Scientist: The target is a bacterial chorismate mutase: MTVVCRGVRGATTVENDTREEILAATEELLELMIAANGLQADDVASVIFTTTPDLVSEYPALAARKLGWLDTALLCGHEMKVPHGLQKCIRILVYWNTAKSIKEIQHIYIKEAVTLRPDKAASAAGRGAGGVSPHSLSSSRNG

The starting design is a 63-residue minibinder: SPKEMIRVAAEAVDNGAPDPIAARIMRRQLRRYGGPEEAAHLESLSVEELRRRFRRLRRRYLN

Here is the predicted structure of the unmutated complex.
Amino acid sequence: MTVVCRGVRGATTVENDTREEILAATEELLELMIAANGLQADDVASVIFTTTPDLVSEYPALAARKLGWLDTALLCGHEMKVPHGLQKCIRILVYWNTAKSIKEIQHIYIKEAVTLRPDKAASAAGRGAGGVSPHSLSSSRNG
Amino acid sequence: SPKEMIRVAAEAVDNGAPDPIAARIMRRQLRRYGGPEEAAHLESLSVEELRRRFRRLRRRYLN
């Protein structure tokens, strides 16, 4: 099996712009992404964290350092300020070196960010055609 | 919702997460959604004890 670089997506929200909530929410999201995919820090090329511009109280990348990812290349930024976009949102994009196919990647969307899952709106009939089936990590399969 | 969060956490843990990560996920759910008894002394529990408490939490919310 050939190792390639795959992207793993995650998103979550917080209620308040505080250091504690940003770190806790980012840790929760990253922990779920690690567990769902079997991420090992040595296999991660880099991680990009974004927040919506209304979250400024802390760098979410500190959550990865607190989990022990001290040598991983990390970058924080703000996402585009889109007027109709979700507010108080934290996103994680992990660049992962893996032999897994693109359809085996488990993307994690929790709290208010569940609305950002592309297949959830398109697969109301239960067809997970475009990627990892939501039934393995979400409520769409649980009848 | 609590049900959705617990389902996502359970699926992630069932996928075979290493014990340190699984323990962190389970402690977070037990602290947030467990009653006083289930949330007591989480940092001192073994991963096996955490798994037993988390199974009870899952049954309560996921039936």

How does it sit on the target?

Colleague: Every structure and effect described here comes from computational prediction, not measurement. The binder lays two helices against the target. On the first, M5 and V8 rest on target I110, V8 also meets L32, and N15 hydrogen-bonds to the backbone of target A35 and A36. Binder A17, in a loop, and I21 and I25, on the second helix, together cover target E31, L32, I34 and A35. Binder R24 and R28 form salt bridges with target E27 and E31, and binder R32 with target E28.

Scientist: Could E11N boost the binder's affinity for the target?

Colleague: No, binding is predicted to stay level. Binder E11, on the first helix, lies against target L137, whereas the shorter, neutral asparagine finds no steady partner. Binder A12 settles onto target A35 and A36, while binder R24 loses target E27 and L67. The starting design remains the current lead.

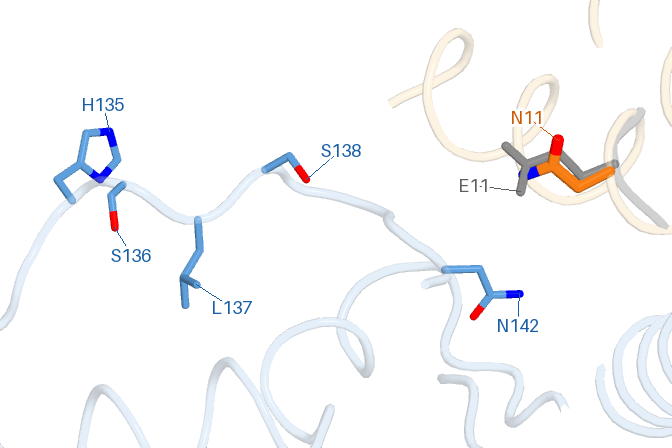
E11N near target L137 and S138, with the old side chain gray, the new one orange and target residues blue. Dashes in these pictures mark polar contacts in a single prediction; the text counts only contacts that most of the models share.

Scientist: Does the E11Y/I25L mutant bind more tightly than the current lead?

Colleague: No, it is predicted to bind far less tightly, and it cannot be placed reliably on the target. Leucine branches differently from isoleucine and may fit poorly against target E31 and L32, or the bulky tyrosine may be responsible. This mutant cannot separate the two.

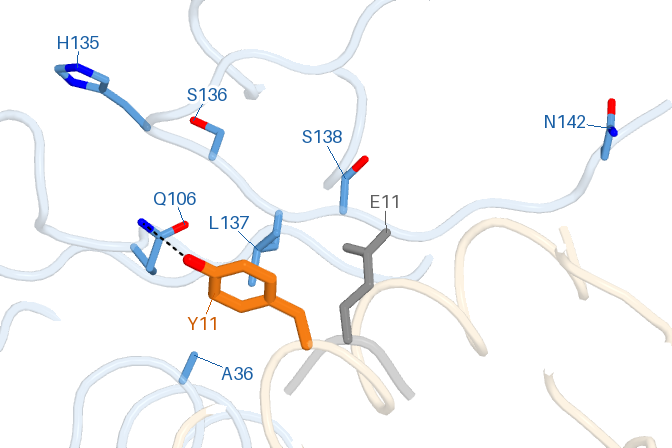
The E11Y replacement, with target A36, Q106 and L137.

Scientist: How would you rate E4Q as a modification?

Colleague: Neutral, by prediction, so it is left out. Binder E4, early in the first helix, only grazes target V114. Glutamine removes the charge and adds only faint contact with target S140 and N142.

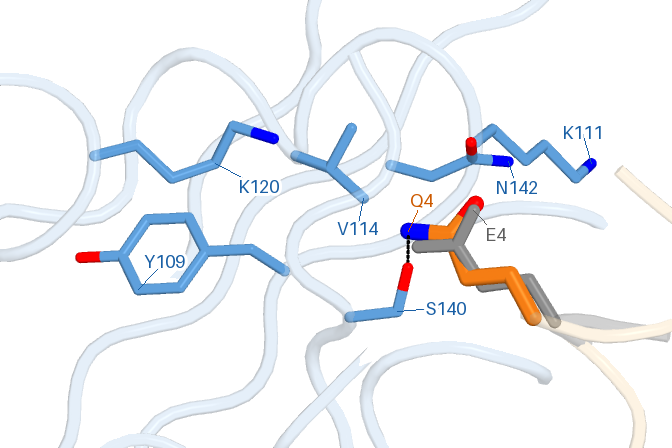
E4Q, with target V114, S140 and N142.

Scientist: Is binding preserved in the A12Y mutant?

Colleague: No, predicted binding is reduced. Binder A12 brushes target L32, A35, A36 and L137. Tyrosine lies against target L32 and I108, with the binder in a different pose, which suggests that the original arrangement has no room for a ring.

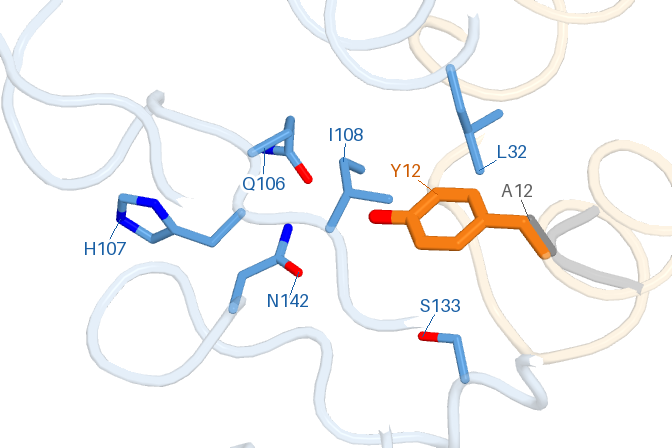
A12Y near target L32 and I108, with the old binder laid onto the new pose.

Scientist: Should E11Q/A12F be considered a downgrade from the current lead?

Colleague: Yes, a predicted downgrade. The pose changes again: binder Q11 meets target I110 and hydrogen-bonds to the backbone of K111, while binder F12 rests on target I108. The resemblance to A12Y makes the ring a suspect, though neither replacement is isolated.

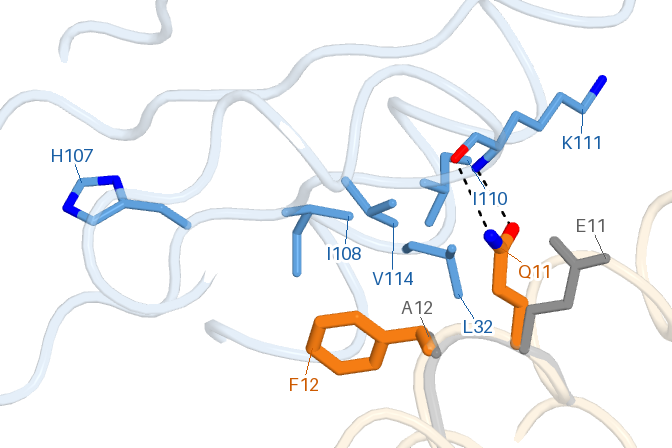
E11Q/A12F near target I108, I110 and K111, with the old binder laid onto the new pose.

Scientist: Could R7Y strengthen binding?

Colleague: No, modelled binding stays level. This first-helix position trades a glancing contact with target S138 for one with P134, and binder A12 gains contact with target A35. Position 7 seems too peripheral to matter much, and arginine stays.

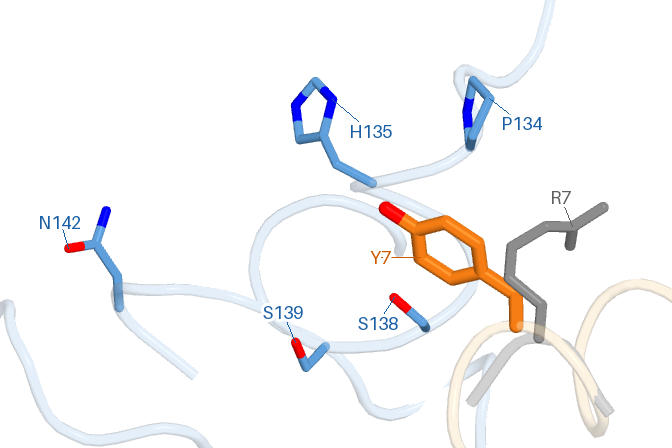
R7Y, with target P134 and S138.

Scientist: Does the A12N mutant hold the target more tightly?

Colleague: No, less tightly in the prediction. Asparagine presses on target L32, A35 and A36, which alanine only skims, and hydrogen-bonds to the A36 backbone. Those gains do not explain the decline; crowding or the cost of burying a polar amide might.

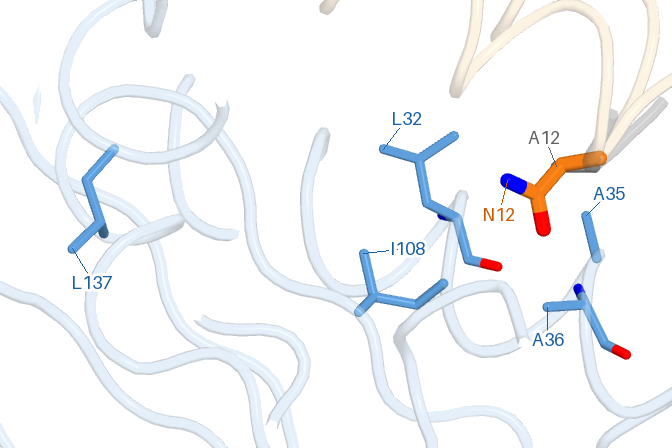
A12N, with target L32, A35 and A36.

Scientist: Rate R28N as a change to the binder.

Colleague: It is predicted to be very harmful. Binder R28 bridges target E27 and E31, lies against E28 and hydrogen-bonds to the backbone of A24. With asparagine, no dependable pose emerges. This acidic patch probably needs arginine's reach and positive charge.

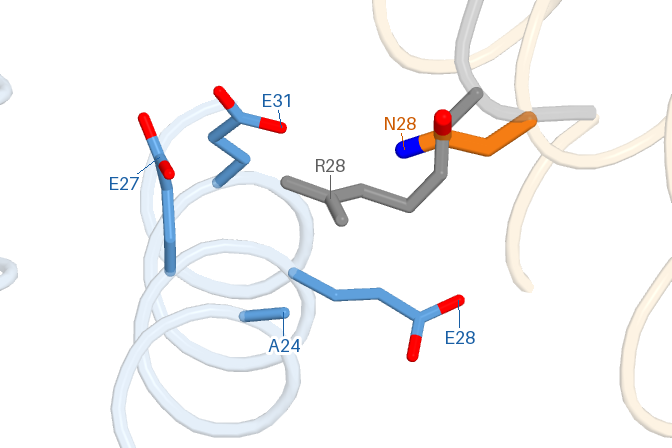
R28N, with target A24, E27, E28 and E31.

Scientist: Does binding survive N15A?

Colleague: It is predicted to survive and improve, making this mutant the current lead. Alanine gives up the hydrogen bonds to target A35 and A36 but still rests on A36. It favors a helix and is easier to bury than an amide, which may outweigh the lost bonds.

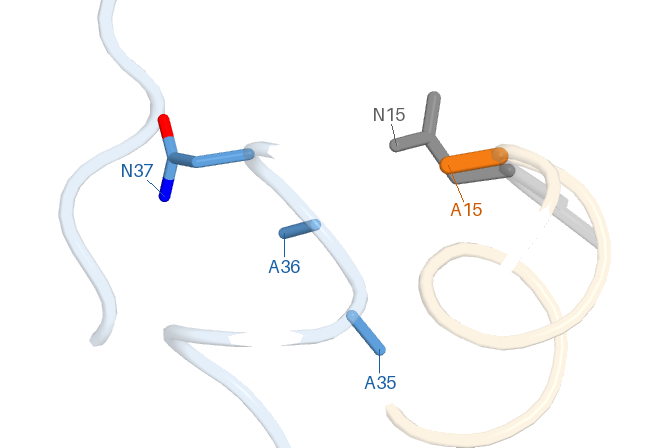
N15A, with target A35, A36 and N37.

Scientist: Is adding E11L a step down from that lead?

Colleague: No, the prediction is essentially a lateral move, and it is not kept. Glutamate here grazes target V132, and leucine grazes Q106. As the pose shifts, binder V8 gains target I108, but binder R24 loses target E27 and L67, and binder I25 loses target E31.

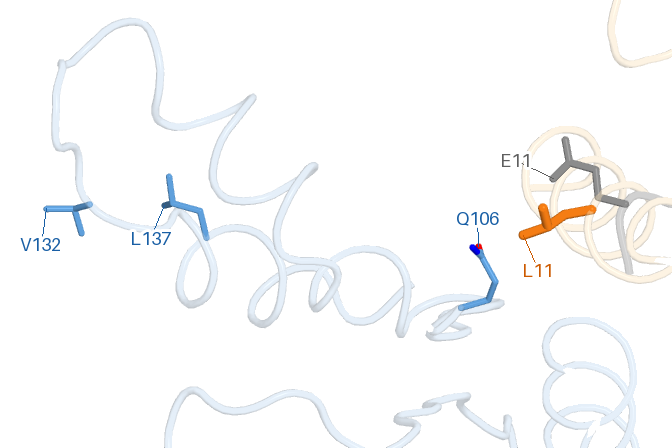
E11L, with target Q106, V132 and L137.

Scientist: Could E4Q boost affinity with N15A in place?

Colleague: No, computed binding again stays level. Binder E4 has no steady partner in this lead, while glutamine meets target S139 and S140 and hydrogen-bonds to the S140 backbone. These contacts near the target's C-terminus apparently add little, and the lead is unchanged.

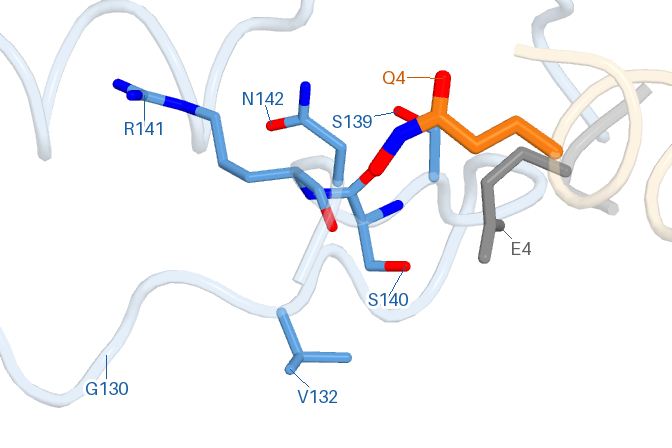
E4Q, with target S139 and S140.

Scientist: Does the K3R mutant bind more tightly than the current lead?

Colleague: No, it is expected to bind about as tightly, so lysine stays. Both side chains are positive, and neither keeps contact with the target from this spot early in the first helix. Binder R7 comes near the like-charged target R117, without evident cost.

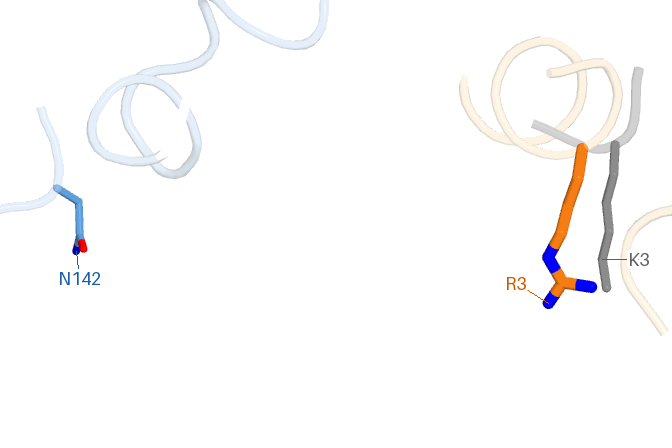
K3R, with target N142.

Scientist: How does E4N/E11N rate?

Colleague: Beneficial, by prediction, and both replacements join N15A in the current lead. Unlike the unengaged glutamate, binder N4 hydrogen-bonds to the backbone of target Y109 and rests on V114. Binder N11 has no steady partner. The pose shifts, bringing binder M5 onto target E28 and K111, and binder V8 onto target I108. Binder R24 loses target E27 and L67, and binder I25 loses target E31. The new bond may anchor the helix to the target loop, but E4N never appears alone, so the credit belongs to the pair.

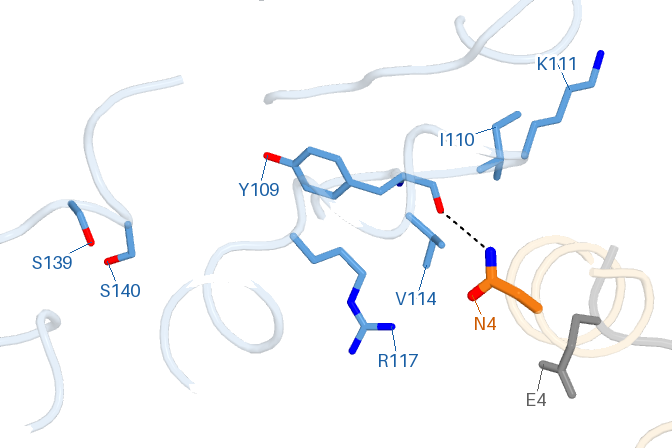
The E4N replacement, with target Y109, K111 and V114.

Scientist: Is binding preserved on reverting position 15 with A15N?

Colleague: No, predicted binding falls. Asparagine keeps alanine's contact with target A36 and regains a hydrogen bond to its backbone. Alanine thus wins in both backgrounds, suggesting that the bond does not repay the cost of placing an amide here.

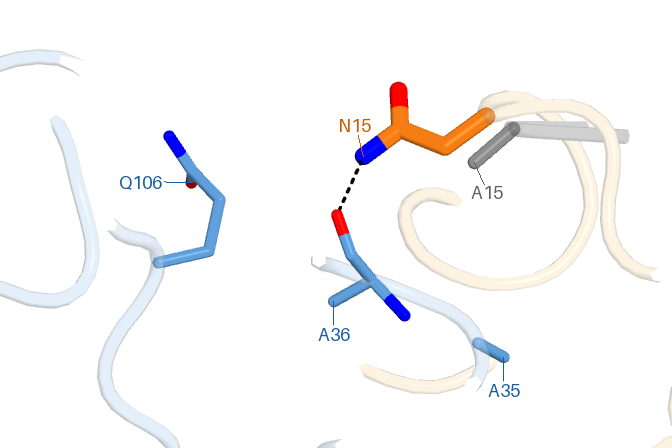
A15N, with target A35 and A36.

Scientist: Would A12Y count as a downgrade from this lead?

Colleague: Yes, a large predicted downgrade. Binder A12 now sits against target A35 and A36. Tyrosine again meets target L32 and I108 in a different pose, probably because its bulk prevents that close approach of the helices.

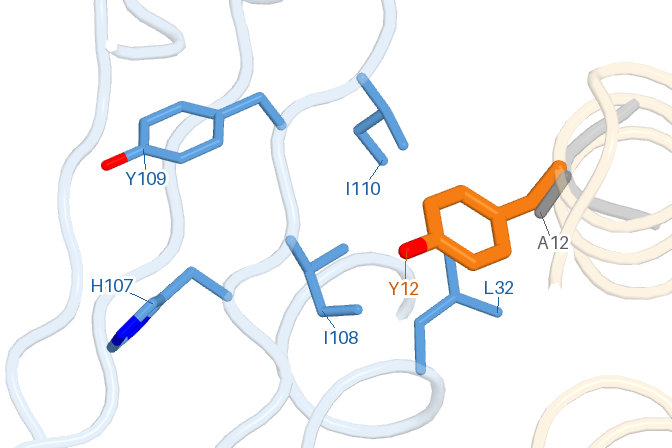
A12Y near target L32 and I108, with the old binder overlaid on the new pose.

Scientist: Could I21L raise affinity?

Colleague: Yes, it is predicted to, and it is carried into the current lead. Binder I21, on the second helix, by now only skims target E31, I34 and A35. Leucine nestles against them, and binder R24 recovers its salt bridge with target E27. The two side chains are the same size, so shape is a plausible reason.

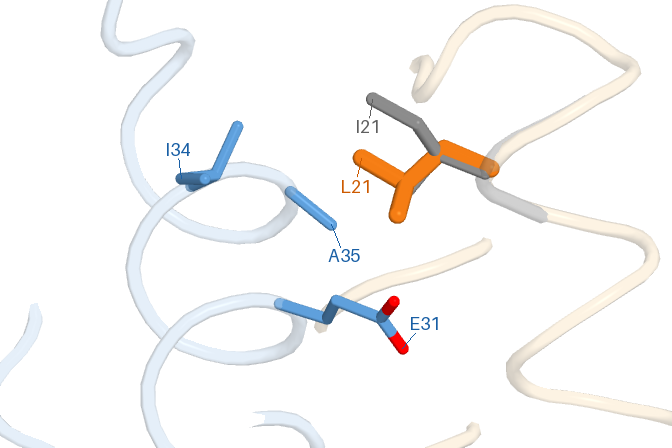
I21L, with target E31, I34 and A35.

Scientist: Does the A12R mutant bind more tightly than that?

Colleague: No, far less tightly, as modelled. Arginine keeps target A35 and A36 and adds L32, while binder R28 and Q29 gain hydrogen bonds to the target. However, binder V8, A15 and A17 lose target I108, A36 and A35, respectively. The long, charged side chain seems to pry its neighbors away.

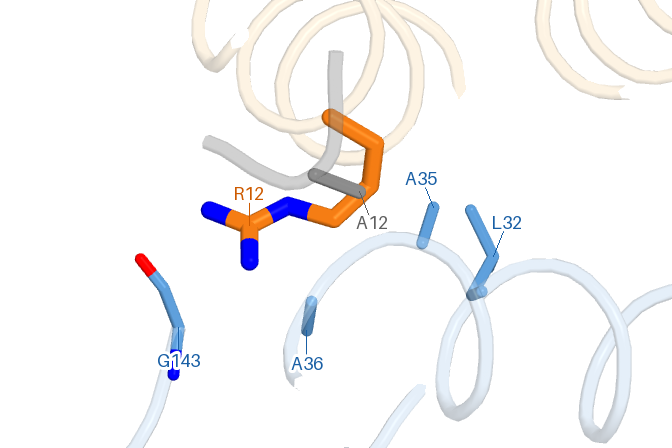
A12R, with target L32, A35 and A36.

Scientist: What is your rating of M5R?

Colleague: Neutral in the prediction, so methionine stays. Binder M5 lies against target E28, I110 and K111. Arginine gives up I110 and forms a salt bridge with E28, but sits beside the positive K111. Binder R32 meanwhile loses both its bridge to E28 and its proximity to K111, and binder I25 regains target E31. One arginine appears simply to take over from another.

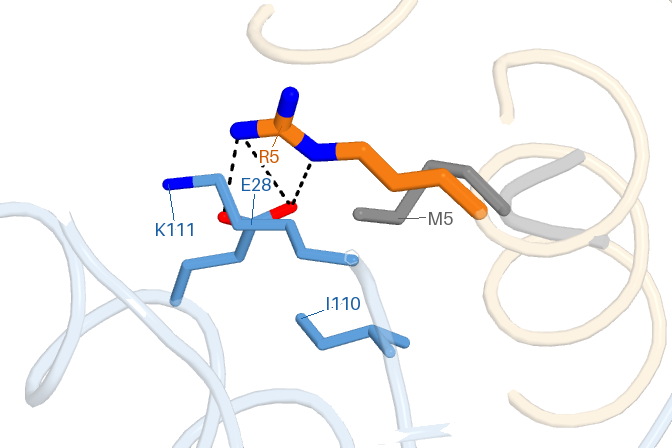
M5R, with target E28, I110 and K111.

Scientist: Which design is best overall?

Colleague: The E4N/E11N/N15A/I21L mutant, which has a confidently modelled interface and is predicted to bind far better than the start: SPKNMIRVAANAVDAGAPDPLAARIMRRQLRRYGGPEEAAHLESLSVEELRRRFRRLRRRYLN

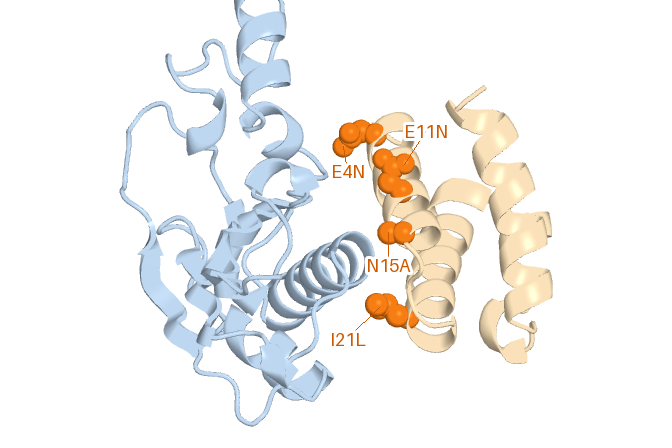
The whole final complex, with the target pale blue, the binder pale orange and side chains that differ from the start as orange spheres.

Scientist: What does this target want from a binder?

Colleague: The predictions favor arginines at binder positions 24, 28 and 32 facing target E27, E28 and E31, with the direct evidence at 28. Beside them, nonpolar binder M5, V8 and I25 cover target L32, I108 and I110, although position 5 tolerates arginine. Leucine is preferred to isoleucine at binder position 21. Target A35 and A36 are met by small side chains, the binder's alanines at 12, 15 and 17. Asparagines at 4 and 11 are favored as a pair, with N4 reaching the backbone of target Y109.

The predictions argue against enlarging binder A12, restoring asparagine at 15 or trading R28 for a short, neutral residue. They show little to gain from the single replacements at binder positions 3, 7 and 11, or from extra contacts near the target's C-terminus.